Learning from swaps in an antibody against a Bacteroidales protein

The target, listed as an MHC class I antigen from Bacteroidales, possibly one domain of it: MEPRYVIILDFCIGVLNIIRLTDEEVKESEQYNDFEEYLSTWENKYGFRLNNCQWMTTENLNVYWYENGQEVSREQF

The starting antibody Fv, numbered sequentially along its heavy (H:) and light (L:) chains: VH: QVQLQQSGPGLVKPSGTLSLTCAVSGASVTDADIWSWVRQSPGRGLEWIGGINSGRTTYYSPSLKSRVTMSVDQPKNQFSLHLTSVTAADTAVYYCARQHGYRQYWGQGTLVTVSS VL: DIQLTQSPSSLSVSVGDRVTITCRASQAIIYTLAWYQQKPGKAPKLLLYAADFLESGVPSRFSGSGSGTDFTLTISSLQPEDFATYYCQHVGAKTFFGGGTKVEIK

Computed backbone of the complex, before any changes:
Amino acid sequence: MEPRYVIILDFCIGVLNIIRLTDEEVKESEQYNDFEEYLSTWENKYGFRLNNCQWMTTENLNVYWYENGQEVSREQF
Amino acid sequence: QVQLQQSGPGLVKPSGTLSLTCAVSGASVTDADIWSWVRQSPGRGLEWIGGINSGRTTYYSPSLKSRVTMSVDQPKNQFSLHLTSVTAADTAVYYCARQHGYRQYWGQGTLVTVSS
Amino acid sequence: DIQLTQSPSSLSVSVGDRVTITCRASQAIIYTLAWYQQKPGKAPKLLLYAADFLESGVPSRFSGSGSGTDFTLTISSLQPEDFATYYCQHVGAKTFFGGGTKVEIK
């Protein structure tokens, strides 16, 4: 499964980073033993400490916003 | 590149209202981040006044909560500070600030003097 | 709410000295601590964020350490341009600052 999107929840500061990888970055990631090792090289660039984050990758990404059990637009949320 | 530009009067009479505005370019005040005000008086250090998380949730310093309000003007991409019933103790340099993750970016500062 | 206690409140030091400034939080914070340098008439300048990440353009003689309640800013060899006041800050939904540490020429 291609890691097109990386989602990083930095729970120490309450930040959700959503990063779309370029084709070059996807290729670069393959040069590491695992994706976590690649991602740790991004700590300075994005200002997170991976040990204090939960992260995942996905090929496709959609974001839906809910308030009181009802889907709302991002603008209403 | 995000820029913060402050405006507002530098002189306020005792018992009056201090009002300052921060214009933001390069980012939307309602999309993300905490948009905040910090002040610094000559005899004291830095003091956080309050902040608005992406135009939705507002947090105030407990010591100022009864006298402070903050607001967002989305069409103008600005956020503002109002501090009522001012005294000489409120004389300070006021900064608006953007908190983006772990980092804080500061406006240029406005000296506000409370004097007759 | 979190109180930050900086020590010392002032230092008298010479160029070339190793300078250590501490910041103690009233309750545990993990890495949500920044350090600032401020010179008269200027806005504070960010030195370090997330406890020990060096901001771009800041000299490597500046370093940070600590977690939990005890944090330290170190200047390994003080330079003439480093005479200033230094502040720690807890960054979060609410923000809190230390009282500052003035570093002066001896």

Every structure and outcome here is a computed prediction, not a measurement.

Do H:Y102->F, L:A51->T, L:F53->L and L:G92->R leave binding intact? H:Y102 hydrogen-bonds to target D10 and rests on I13, while L:F53 covers target E43 and G47 to R49. L:A51 grazes R49, and L:G92 grazes I13. No, predicted binding falls sharply, so the starting design remains the reference. No reliable pose emerges, and losing the tyrosine hydroxyl or the light-chain ring may be why.

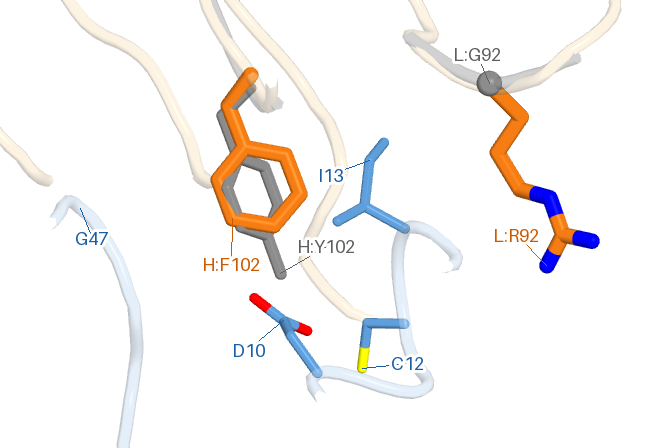
H:Y102->F and L:G92->R, overlaid on the earlier pose near target D10, C12, I13 and G47, with old side chains gray, new ones orange and target residues blue. Here and below, any dashes link polar atoms that lie close in one sampled model; only those that persist from model to model count as bonds in the text.

Is a variant with L:I30->V, L:Y31->F and L:G92->L better or worse? L:I30 meets target C12, L:Y31 lies against R49 and N52, and L:G92 brushes I13. Neither: predicted binding is about the same, and the reference stays. The two conservative swaps keep their contacts. L:L92 gains packing on I13 as L:V91 loses it, perhaps an even trade.

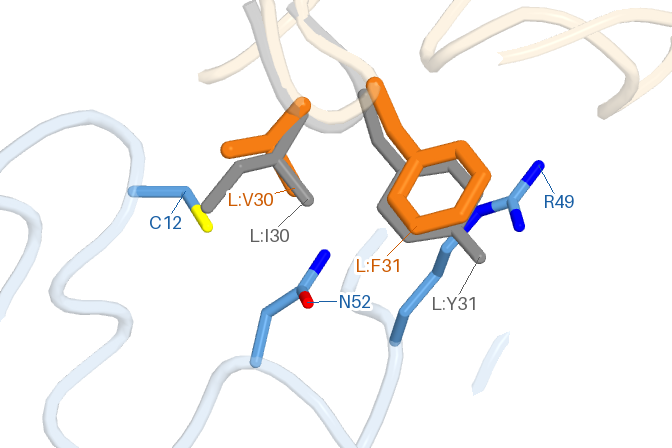
L:Y31->F and L:I30->V beside target C12, R49 and N52.

How does H:D31->N with H:Y102->N fare? H:D31 forms a salt bridge with target R74, and H:Y102 holds D10 and I13. It fares far worse in the prediction, with no dependable pose. The missing charge, the missing ring or both could be responsible.

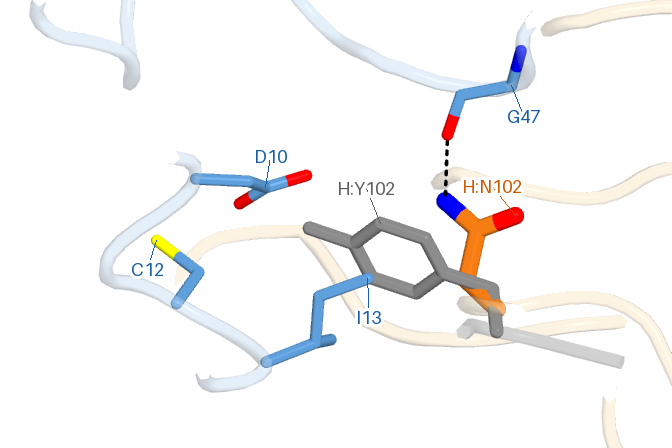
H:Y102->N near target D10, C12, I13 and G47.

What is the effect of H:D33->S, H:R56->G, L:A93->N and L:K94->G? Only H:R56 steadily touches the target, bonding to the backbone of Q76 and F77 and packing on F77. The predicted effect is strongly negative, and the pose becomes uncertain. Two new glycines might loosen the loops, but no swap is isolated.

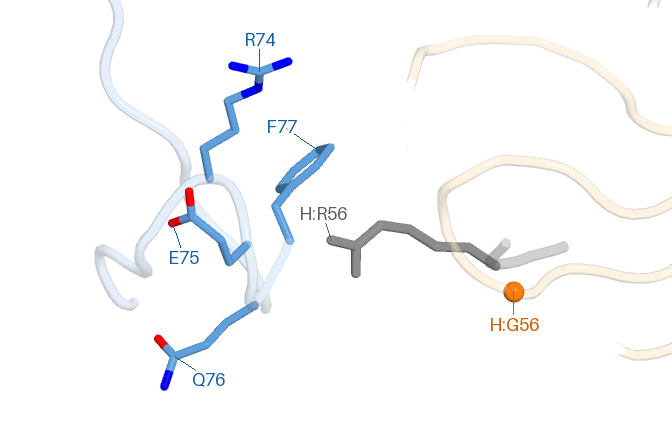
H:R56->G, overlaid on the earlier pose near target R74 to F77.

True or false: H:R56->P, H:G101->K and L:I30->R weaken the binder? H:R56 holds target Q76 and F77, H:G101 skims I13 and V15, and L:I30 meets C12. False: predicted binding strengthens, and this variant becomes the reference.

The pose shifts. H:K101 packs on target V15 and G47 and hydrogen-bonds to N17 and the Y46 backbone. L:R30 lies on F11 and C12 and bonds to the N51 backbone, while H:Y102 adds a bond to N52. Long side chains with hydrogen-donating tips seem to suit this mix of greasy and polar groups. H:P56 has no steady contact, so the old arginine's grip is dispensable here.

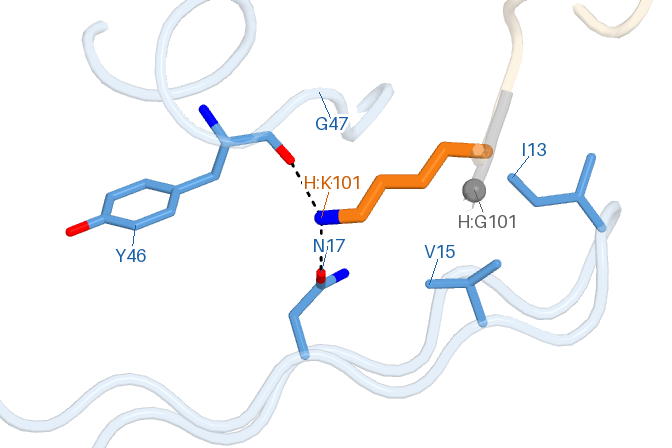
H:G101->K among target I13, V15, N17, Y46 and G47.

Does binding survive H:Y102->F, L:R30->L and L:Y31->F? H:Y102 bonds to target D10 and N52, L:R30 bonds to N51, and L:Y31 contacts R49, N51 and N52. No, predicted binding is badly impaired, with no trustworthy pose. L:Y31->F was tolerated earlier, so suspicion falls on the hydrogen bonds the other two swaps remove.

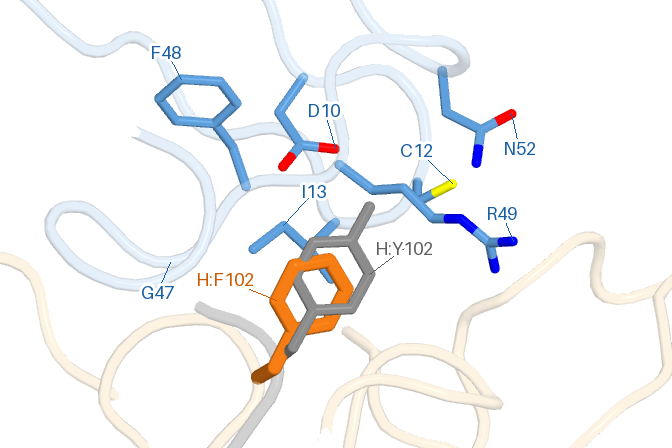
H:Y102->F near target D10, I13, F48, R49 and N52.

Would H:Y102->F with L:F53->I bind better or worse? The tyrosine bonds to target D10 and N52, and L:F53 rests on E43 and R49. Much worse, the prediction says, and no firm pose appears. Phenylalanine cannot donate a hydrogen bond, and isoleucine lacks a flat face to lay against arginine; either loss could matter.

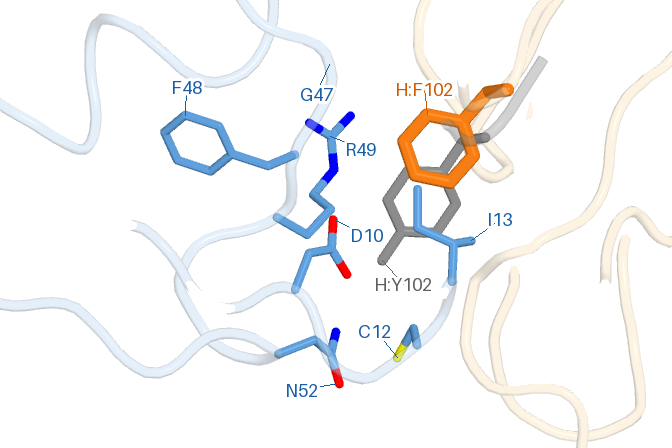
H:Y102->F beside target D10, I13, G47, R49 and N52.

How do L:Y31->E, L:A50->N, L:F53->Y and L:K94->I fare together? The first three positions all lean on target R49, with L:Y31 also reaching N51 and N52, and L:F53 reaching E43. L:K94 has no steady contact. They are predicted to fare better, and all four join the reference.

L:E31 packs on R49 and bonds to N52, as L:R30 now does too. L:N50 bonds to the G47 backbone and R49. L:Y53 spreads over E43 and G47 to R49, bonding to the F48 backbone, while L:I94 stays out of contact. Extra polar partners for this loop, and negative charge near its arginine, plausibly explain the gain.

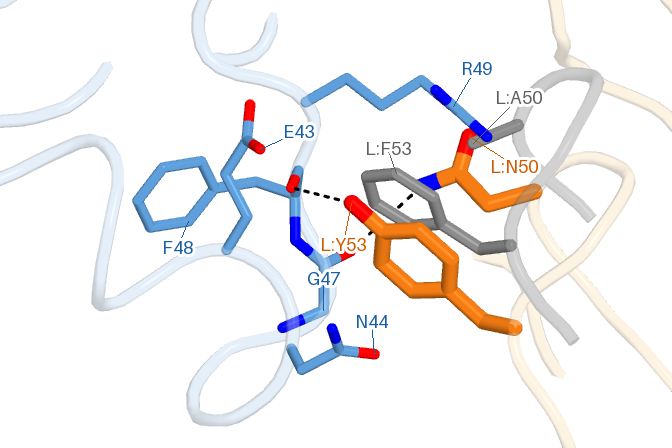
L:F53->Y and L:A50->N along target E43, N44 and G47 to R49.

What effect do L:R30->E, L:Y49->S and L:Y53->G have? L:R30 contacts target F11 and N52, the framework residue L:Y49 brushes G47, and L:Y53 covers G47 to R49. A large negative one is predicted. All three replacements make only glancing contact, and L:E31 and L:N50 each lose a hydrogen bond. Stripping away both rings probably leaves the target loop unsupported.

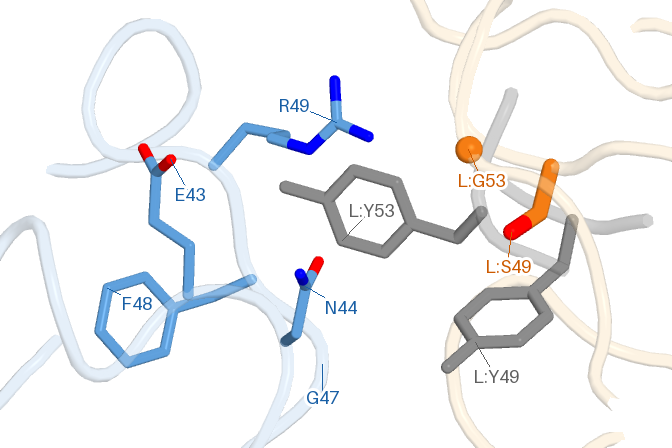
L:Y53->G and L:Y49->S facing target E43, N44 and G47 to R49.

True or false: H:G55->A, H:K101->G, L:R30->F and L:D52->L weaken binding? H:G55 grazes target F77, H:K101 holds V15 and N17, L:R30 holds F11 and N52, and L:D52 forms a salt bridge with R49. True: predicted binding is far weaker, without a credible pose. Removing three polar anchors at once is the likely cause.

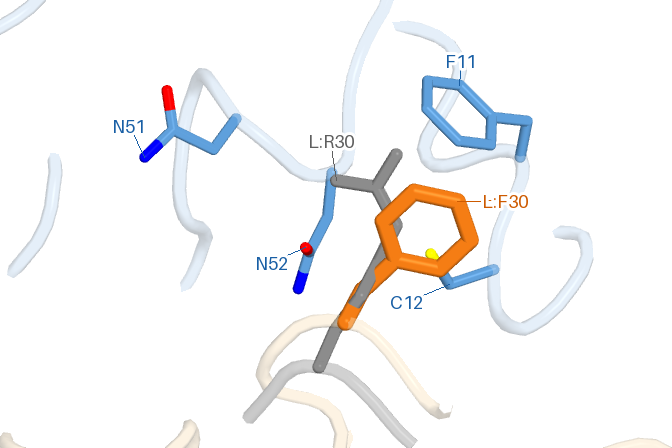
L:R30->F near target F11, C12, N51 and N52.

Is binding preserved with H:K101->G, L:R30->F, L:N50->A and L:V91->I? The first three bond to target N17, N52, and G47 and R49, respectively, while L:V91 skims I13. No, predicted binding drops steeply. H:G101 only grazes I13 and V15, L:F30 packs only on C12, L:A50 keeps just its backbone bond to R49, and L:I91 still skims I13. The remaining packing apparently cannot replace the lost hydrogen bonds.

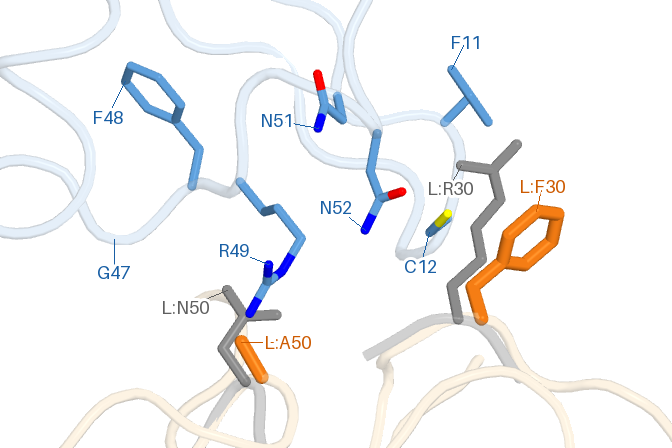
L:R30->F and L:N50->A near target F11, C12, G47, R49 and N52.

Is the variant with H:N53->D and H:Y59->H a better or worse binder? Neither original residue steadily touches the target. Better: predicted binding improves, making this the reference. The new residues make no steady contact either, while L:N50 loses its bond to target G47 and L:Y53 leaves E43. The contacts do not explain the gain.

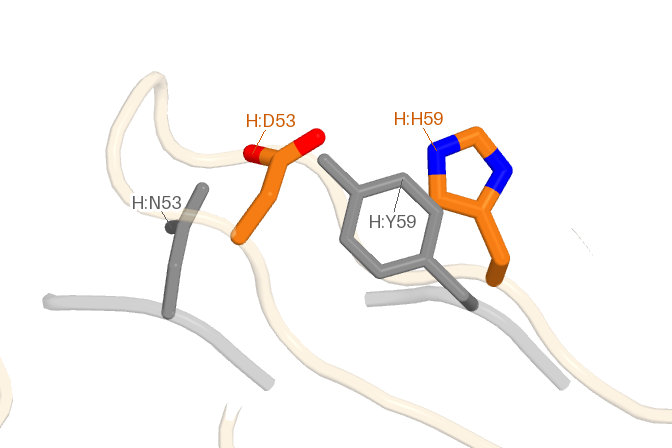
H:N53->D and H:Y59->H, with no target residue close enough to draw.

How does the combination of H:S54->Q, H:Y102->N and L:Y53->V fare? H:S54 grazes target R74, H:Y102 holds D10 and I13, and L:Y53 covers G47 to R49. It is predicted to fare much worse. H:Q54 still grazes R74, H:N102 keeps I13 but trades D10 for the G47 backbone, and L:V53 meets only N44. The shorter side chains probably cannot span what the tyrosines did.

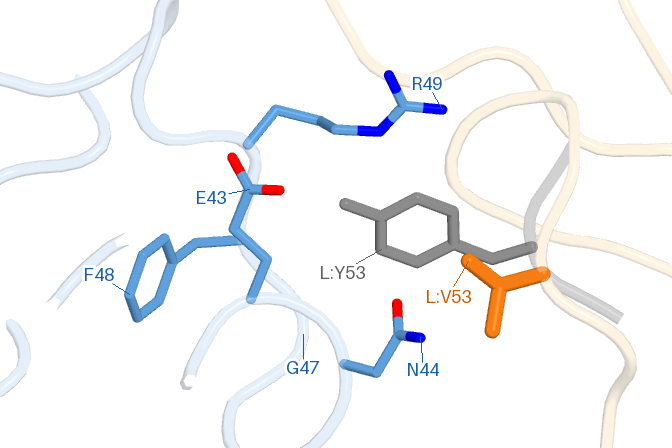
L:Y53->V beside target E43, N44 and G47 to R49.

What is the effect of H:Y102->Q and L:Y53->I? H:Y102 bonds to target D10 and packs on I13, and L:Y53 bonds to F48 while covering G47 to R49. Negative, by prediction, though less severely than in the previous variant. H:Q102 keeps I13 without D10, and L:I53 scarcely reaches N44. Polarity or bulk alone seems a poor substitute for tyrosine.

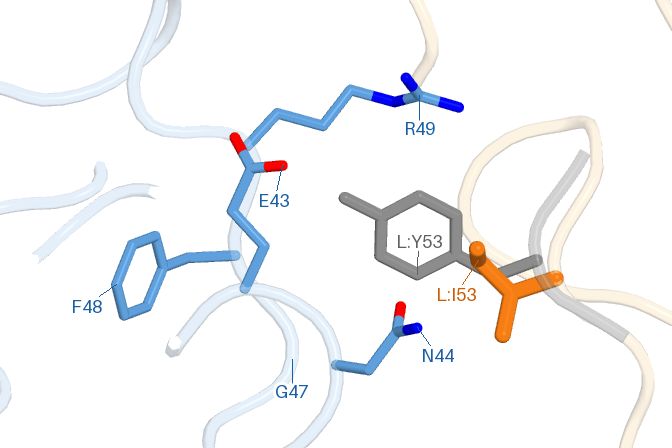
L:Y53->I beside target E43, N44 and G47 to R49.

True or false: L:E31->I with L:G92->R makes a weaker binder? L:E31 packs on target R49 and bonds to N52, and L:G92 brushes C12. True: it is predicted to be far weaker, and no convincing pose remains. Isoleucine gives up the polar tip, and arginine adds positive charge at a position where uncharged leucine was tolerated.

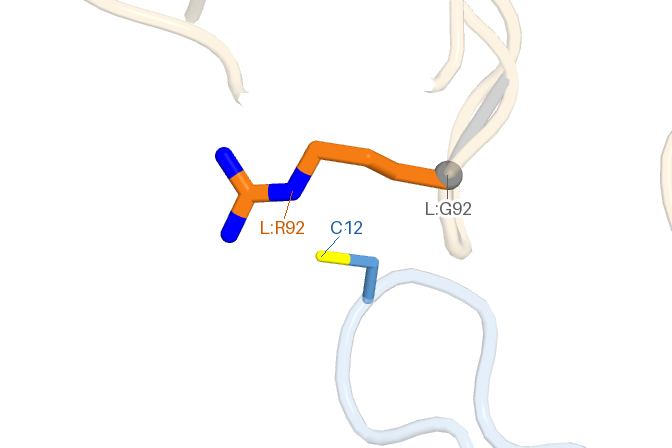
L:G92->R, overlaid on the earlier pose near target C12.

Do H:K101->G, L:R30->F, L:E31->Y and L:V91->I leave binding intact? H:K101 bonds to target N17 and Y46, L:R30 and L:E31 both bond to N52, and L:V91 packs on I13. No, predicted binding suffers greatly. L:F30, L:Y31 and L:I91 pack on C12, R49 and I13, but H:G101 hardly reaches the target. H:Y102 gains a bond to N52, apparently too little to offset those lost.

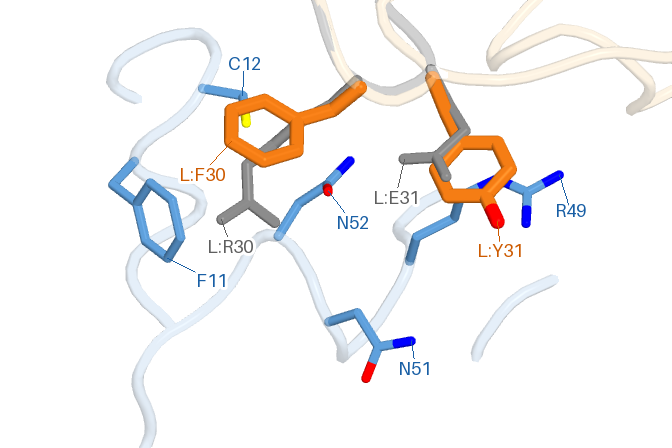
L:R30->F and L:E31->Y near target F11, C12, R49, N51 and N52.

The best design carries H:N53->D, H:R56->P, H:Y59->H, H:G101->K, L:I30->R, L:Y31->E, L:A50->N, L:F53->Y and L:K94->I. It has a confidently modelled interface and is predicted to bind far better than the start.

Its sequence: VH: QVQLQQSGPGLVKPSGTLSLTCAVSGASVTDADIWSWVRQSPGRGLEWIGGIDSGPTTHYSPSLKSRVTMSVDQPKNQFSLHLTSVTAADTAVYYCARQHKYRQYWGQGTLVTVSS VL: DIQLTQSPSSLSVSVGDRVTITCRASQAIRETLAWYQQKPGKAPKLLLYNADYLESGVPSRFSGSGSGTDFTLTISSLQPEDFATYYCQHVGAITFFGGGTKVEIK

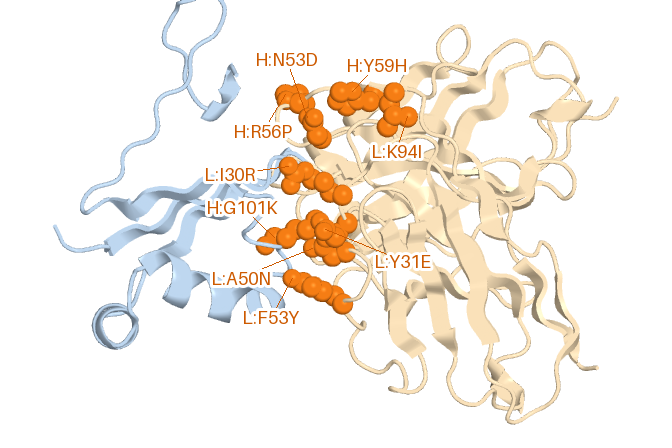
The whole final complex, with the target pale blue, the binder pale orange and the changed side chains as orange spheres.

The predictions favor a binder that combines packing with hydrogen bonds across target D10 to N17 and Y46 to N52, though no swap was tested alone. On the heavy chain, they favor tyrosine at H:102 for D10 and I13, and a long donor such as lysine at H:101 for V15, N17 and the Y46 backbone. On the light chain, they favor L:R30 and L:E31 as partners for N52, with L:N50, the acidic L:D52 and an aromatic ring at L:53, preferably tyrosine, around R49. L:T32 and L:V91 supply modest packing on C12 and I13. The predictions argue against replacing H:Y102, removing the ring at L:53, returning H:101 to glycine, trading the polar anchors for greasy side chains, or placing arginine at L:92.